# A minibinder against a Deltaproteobacteria nucleotidyltransferase domain-containing protein

Target sequence: MRHIISLSSVKAIYLNREELLEELKKACEDALKKFPTIREILLFGSLARGEETGLSDIDLFIVAENLPDNPFERIKPYFDFFADRLKIGIDIIVVNPSEKENFKELLKNSLPLIVRSKEV

Starting binder, 89 residues: HPRLRMSDSIQAALAEMNSELAKHPGRRVYATAALEETDDPDILRLNLAIRDVKTGFSVWAVALEGERQDDIASAMRTILRGILRALAQ

In silico complex, binder last:
Amino acid sequence: MRHIISLSSVKAIYLNREELLEELKKACEDALKKFPTIREILLFGSLARGEETGLSDIDLFIVAENLPDNPFERIKPYFDFFADRLKIGIDIIVVNPSEKENFKELLKNSLPLIVRSKEV
Amino acid sequence: HPRLRMSDSIQAALAEMNSELAKHPGRRVYATAALEETDDPDILRLNLAIRDVKTGFSVWAVALEGERQDDIASAMRTILRGILRALAQ
């Protein structure tokens, strides 16, 4: 994940992308168990575009049903869940399914991390 | 973010990294770098990425922060040795 080391007079801050995405996928699987209303989780931003640096945060986009109207109440449970597990900077957008369409440009190069199968 | 011209020492280190990575058997990777200023006027940052040839995605993304480009170039060579060991596993 993110590591900080000193190389003489140079500080090196690095991300192992594959290790990070593996841990993120596990966290998403656990999130589906804890939060039954999640429909999908997408990665967006620099990490999704392959433009990340050693200093990049994780940008998550969560589509869920039955969300509170208050934006902080929407975000806090998911932020606490992922921040506790990943120990790296996280930025989260949480929307209901109808709101997702307003984010086409943001999600243009997104990577789906998990999608809940609909039950019949 | 303002980008800076990389010094000859950083460009040489990057070329050396790519030459050595190209010789490595097994997983094919290559290095990219971009130098930038930071909020501290005395500190430079090199955004180094080791990328998978097949996907173009990074395997490692490394921010090297230091006062002098020669020191950053030396750190790149230390990072290269670590990367070659990790790829041999």

## The site

The target offers a stretch of strand running to N16, helical residues R17 and E18 just beyond it, and a loop from G50 to L55. Binder strand 3 pairs with the first of these: V59, A61, A63 and E65 make backbone hydrogen bonds to target R17, L15, I13 and K11, respectively. Binder strand 2 and the loop holding F57 and S58 meet the target loop, while helix 2 covers target L7, S9 and V10.

All structures and binding outcomes here are computed predictions, and none comes from an assay. Each trial edits the incumbent, the best design so far, and is compared with it.

## The binder loop and the target's G50 to L55 loop

Trial 1. If the binder takes on F57Y, S58K and A61R, its engagement with the target will likely be severely impaired. In the incumbent, F57 rests against target R17 and G50, S58 hydrogen-bonds to E52, and A61 sits against E52 and T53. The variant has no reliable pose, so its contacts cannot be read. Two long cations might seem suited to the acidic E52, but they may need more room than the site offers.

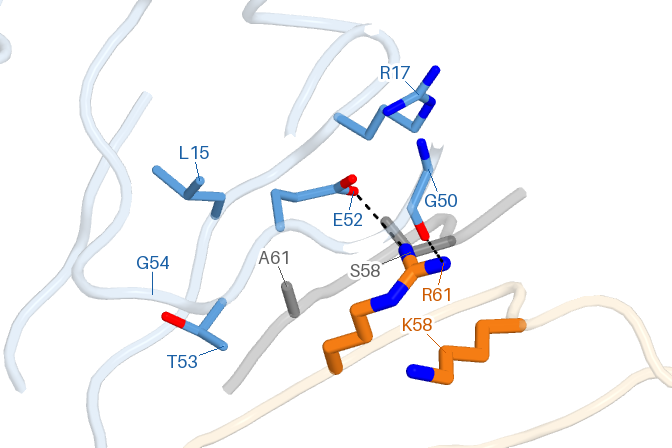
Close-up of A61R and S58K near target L15, G50, E52 and T53, with old side chains gray, new ones orange and target residues blue. In every panel, a dashed line is a polar contact in that particular model; a bond that most other predictions lack is treated as absent in the text.

Trial 2. Modelling N47D, F57I and A61S suggests poorer binding. D47, on strand 2, keeps its contact with target T53, and S61 adds a hydrogen bond to the backbone of E52. I57 still reaches target R17 but no longer G50. Losing the broad aromatic face, or adding negative charge near an acidic loop, could outweigh the new bond.

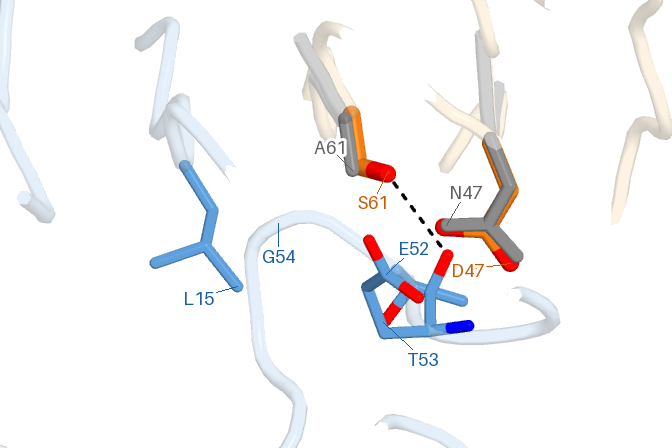
Close-up of A61S and N47D with target L15, E52, T53 and G54.

Trial 3. For F57E, S58T and I79P, the prediction is that binding worsens sharply. No dependable pose emerges. The edits replace the ring against target R17 and G50 with a charge, add a branch beside E52, and put proline into helix 2 where I79 meets target L7. Proline tends to disrupt helices, though any of the three could be responsible.

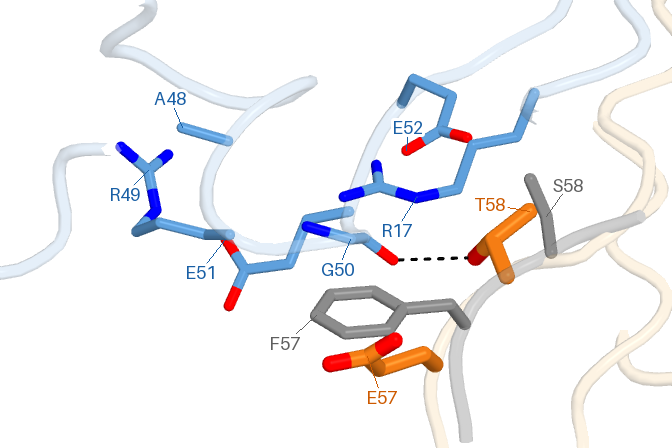
Close-up of S58T and F57E with target R17 and A48 through E52.

## Strand 3 and its partner strand

Trial 4. With V62I alone, engagement is likely to be enhanced. Both side chains lie against target Y14 from the middle of strand 3. Isoleucine keeps the beta branching that suits a strand and adds one carbon, which plausibly covers the ring more fully. Binder T78 loses contact with target L7, yet the design comes out ahead and becomes the incumbent.

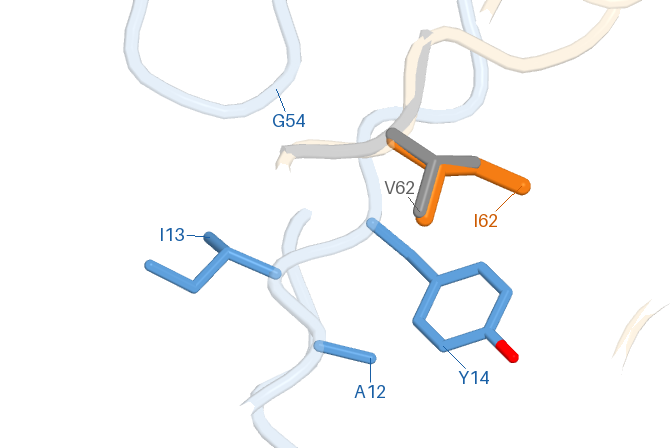
Close-up of V62I with target A12, I13, Y14 and G54.

Trial 5. Evaluating R45E, A61I and E65Q gives much poorer predicted binding. On strand 2, E45 gives up the contact that arginine makes with target L55. Q65 keeps its backbone bond to target K11 but, being neutral, loses the salt bridge. I61 now touches L15 and G54 instead of T53, which may mean that its bulk displaces the target loop.

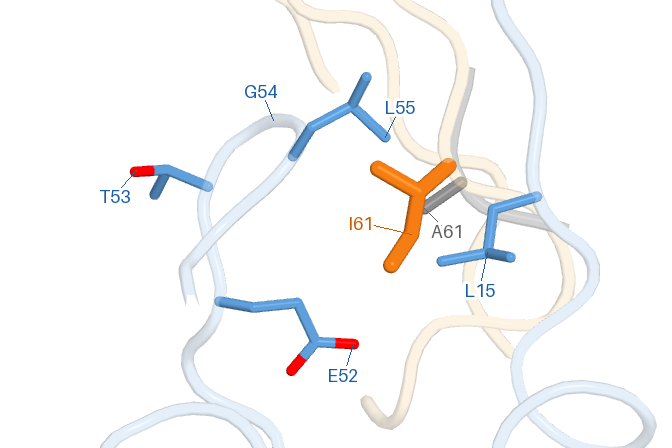
Close-up of A61I with target L15 and E52 through L55.

Trial 6. The edits are A61V, A63L and D71E, and predicted binding falls steeply. V61 adds contact with target L15, L63 trades G54 for I13, and E71 preserves the hydrogen bond to S9. Binder R45 also loses target L55. The backbone bonds at 61 and 63 survive, so the likelier problem is crowding where two alanines sit against the target loop.

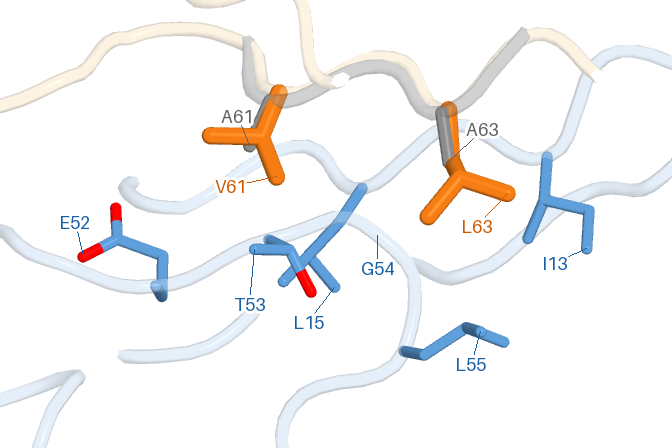
Close-up of A61V and A63L with target I13, L15 and E52 through L55.

Trial 7. If the binder adopts S58A, W60L and E65L, its engagement is expected to improve. A58 exchanges serine's hydrogen bond to target E52 for packing there and a backbone bond to G50, while neighboring F57 gains R49. L60 touches both target Y14 and N16, whereas the incumbent's tryptophan touches only N16. L65 lies against K11, presumably along its hydrocarbon stem, so that salt bridge appears dispensable. A better-seated loop may explain the gain, but no edit is isolated. All three carry forward.

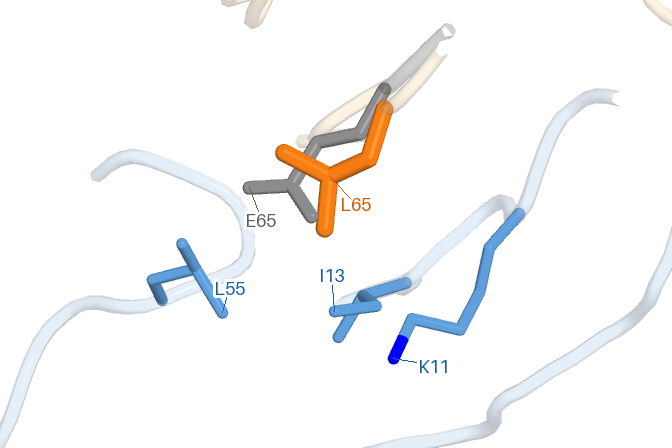
Close-up of E65L with target K11, I13 and L55.

Trial 8. Modelling F57L, I62M and G66V points to far poorer binding. L57 keeps target R17 but loses R49 and G50, and A58's backbone bond to G50 disappears. M62 still meets Y14, though without beta branching, and V66 loses glycine's faint contact with S9 and V10. Binder R45 and L64 lose target L55 and V10, respectively. New contacts, from A61 to G54 and from T78 to L7 and V10, suggest a shifted fit and evidently do not compensate.

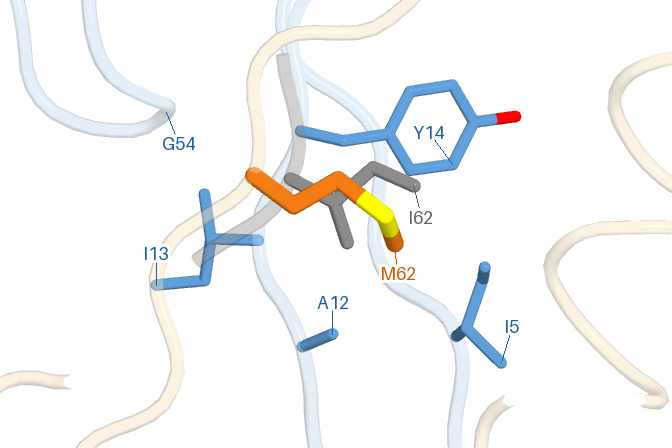
Close-up of I62M with target I5, A12, Y14 and G54.

## Helix 2, strand 3 and the adjoining loop

Trial 9. For L60Y, I72W and A75M, computed binding worsens greatly. In the incumbent, L60 covers target Y14 and N16, while on helix 2, I72 grazes V10 and A75 nestles against L7 and V10. Every replacement is larger, and the variant cannot be placed with confidence. Overfilling the space between helix and target is one possible cause.

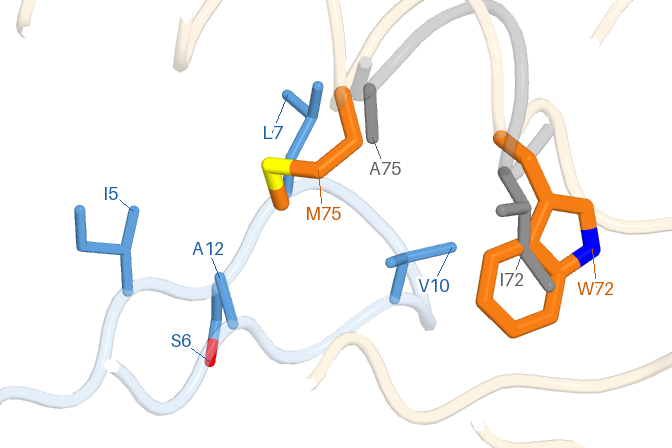
Close-up of A75M and I72W with target I5, L7, V10 and A12.

Trial 10. Should the binder take on R45Y, V59L and A61V, its engagement will likely be greatly impaired. Y45 keeps target L55 and adds a hydrogen bond to T53, L59 keeps the backbone bond to R17, and V61 again reaches L15. Despite these additions, A58 loses its bond to target G50, perhaps because extra bulk nearby unseats the binder loop.

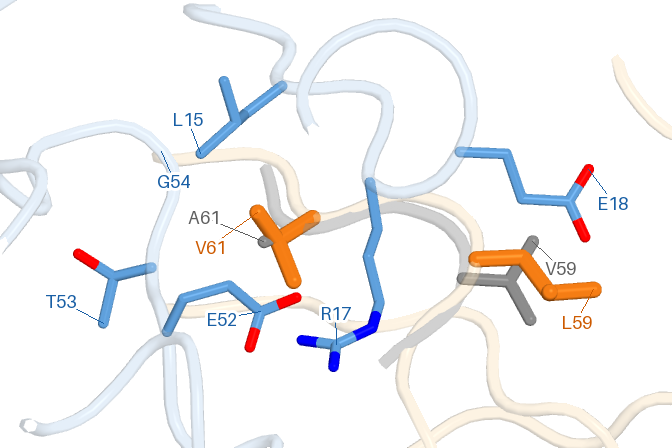
Close-up of A61V and V59L with target L15, R17, E52 and T53.

Trial 11. Assessing F57Y, A61M and I72V gives much weaker predicted binding. The edits add a hydroxyl to the ring against target R17, R49 and G50, lengthen the side chain facing E52 and T53, and trim one near V10. No trustworthy pose remains to explain the loss. Like trial 1, this pairs F57Y with a long residue at 61, so their effects cannot be separated.

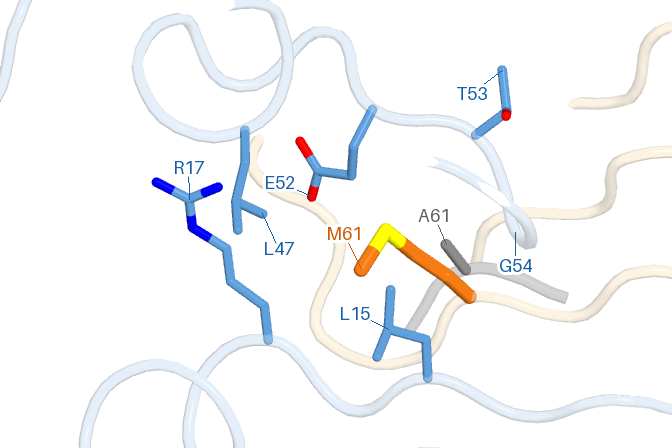
Close-up of A61M with target L15, R17, L47, E52 and T53.

Trial 12. With A58F, A61K and A63G, binding is predicted to drop sharply. F58 reaches target L15, R17, L47 and E52 but forfeits the backbone bond to G50. K61 trades T53 for L55 and a hydrogen bond to the G54 backbone, while G63 loses its packing on G54 and L55. Binder N47 moves from target T53 to G54, R51 gains a bond to the E52 backbone, and L65 picks up I13. The many new contacts may reflect a target loop forced into a less favorable fit.

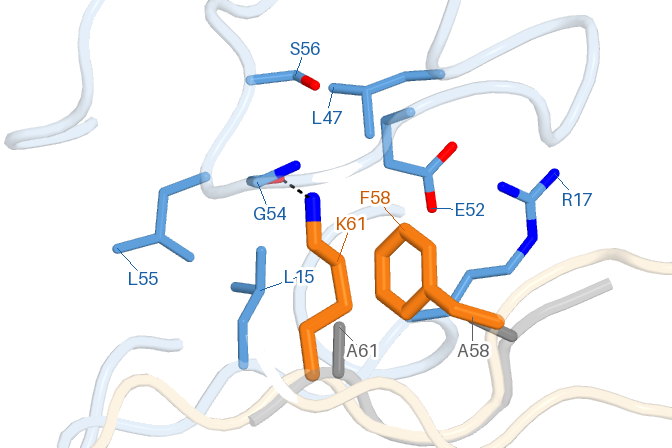
Close-up of A61K and A58F with target L15, R17, L47, E52 and L55.

## Side chains facing target K11 to N16 and the target loop

Trial 13. If the binder takes on just A58G, its engagement will likely be impaired. Glycine only brushes target R17, G50 and E52, losing both the G50 backbone bond and the packing on E52. Binder A75 also loses target L7. Alanine's methyl probably supplies a small contact surface and restrains a loop that glycine leaves flexible.

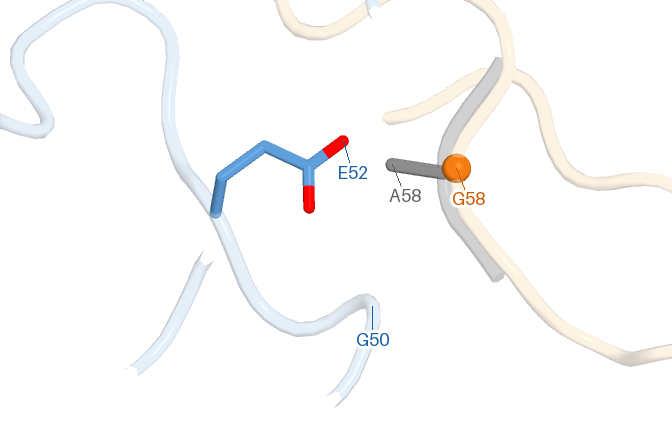
Close-up of A58G with target G50 and E52.

Trial 14. Modelling I62A by itself suggests far poorer binding. Alanine still touches target Y14, but nearby binder L64 loses V10. Together with trial 4, this orders the position from alanine through valine to isoleucine, consistent with a need for hydrophobic bulk and strand preference beside the tyrosine.

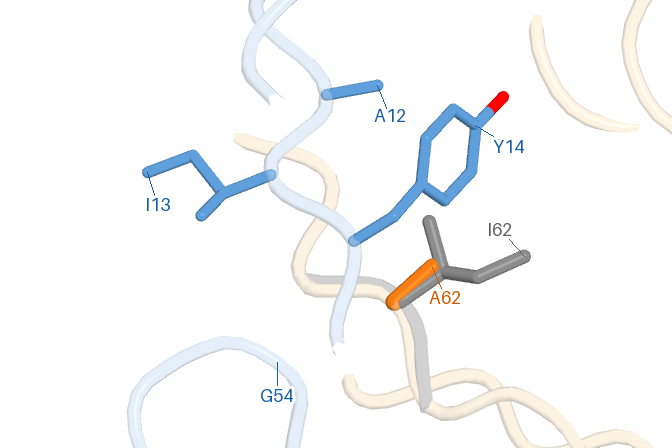
Close-up of I62A with target A12, I13, Y14 and G54.

Trial 15. The edits are H1G, A63T and L65H, and predicted binding improves. T63 retains the backbone bond to target I13 and the packing on G54 and L55, and adds a hydrogen bond to the G54 backbone. H65 keeps its backbone bond to K11 but loses leucine's packing, and position 1 has no stable target contact either way. The compact, polar threonine is the most plausible contributor, though it is not tested alone. This design becomes the incumbent.

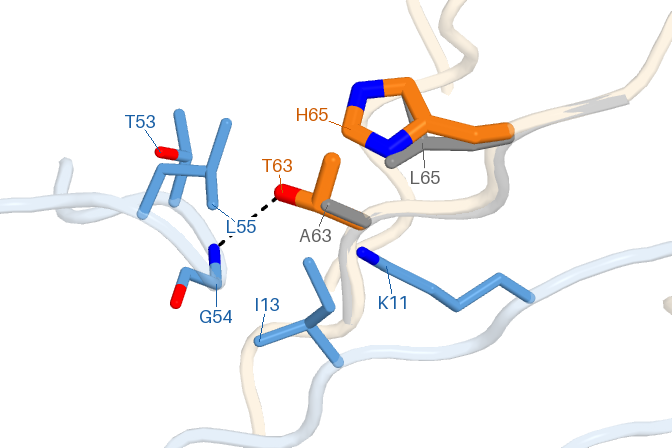
Close-up of A63T and L65H with target K11, I13, G54 and L55.

Trial 16. With L60Y as the only edit, engagement is expected to weaken. Tyrosine touches target Y14 and N16 just as leucine does, but binder F57 loses R49, and A58 loses both its G50 bond and its E52 packing. The larger ring seems to disturb the neighboring loop, which fits the appearance of the R49 and G50 contacts when tryptophan gives way to leucine in trial 7.

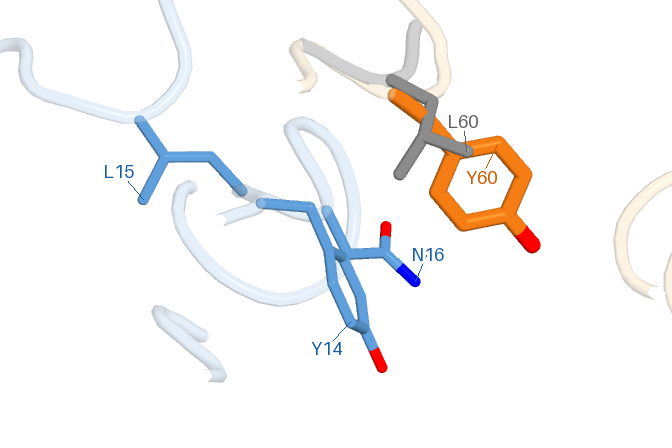
Close-up of L60Y with target Y14, L15 and N16.

## The resulting design

The best design is that of trial 15, which carries H1G, S58A, W60L, V62I, A63T and E65H. It is predicted to bind far better than the start, with a confidently modelled interface.

Final sequence: GPRLRMSDSIQAALAEMNSELAKHPGRRVYATAALEETDDPDILRLNLAIRDVKTGFAVLAITLHGERQDDIASAMRTILRGILRALAQ

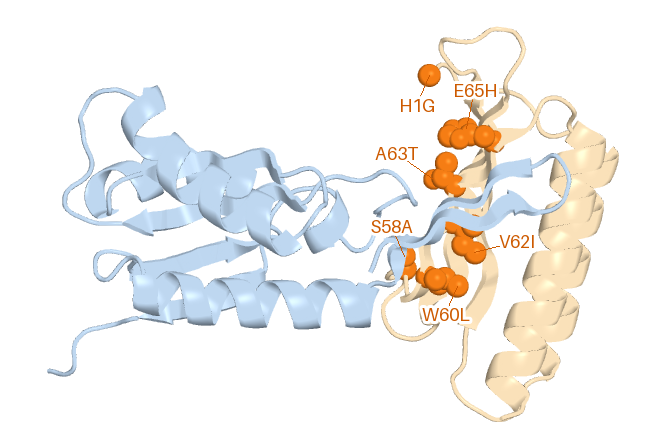
The whole final complex, with the target pale blue, the binder pale orange and side chains that differ from the start as orange spheres.

## What this target wants

The predictions favor a binder strand paired through positions 59, 61, 63 and 65 with target R17, L15, I13 and K11. Along it, single edits support isoleucine at 62 against Y14 and leucine over tyrosine at 60. In the preceding loop they support alanine over glycine at 58, bonded to target G50.

Evidence from combined edits favors phenylalanine at 57 against target R17, R49 and G50, alanine at 61, and threonine at 63 bonding to G54. Position 65 accepts leucine or histidine without a salt bridge. The best design also retains R27's salt bridge to target E18, R45, N47 and R51 on the target loop, D71 on S9, and L64, A75 and I79 over the hydrophobic L7, V10 and A12 patch.

The predictions argue against shrinking 62, glycine at 58 and tyrosine at 60. Replacing F57 or enlarging A61 fares worse every time, though always alongside other edits, and proline or added bulk in helix 2 is similarly suspect. Extra contacts count for little in these models when the binder loop loses its seat on target G50.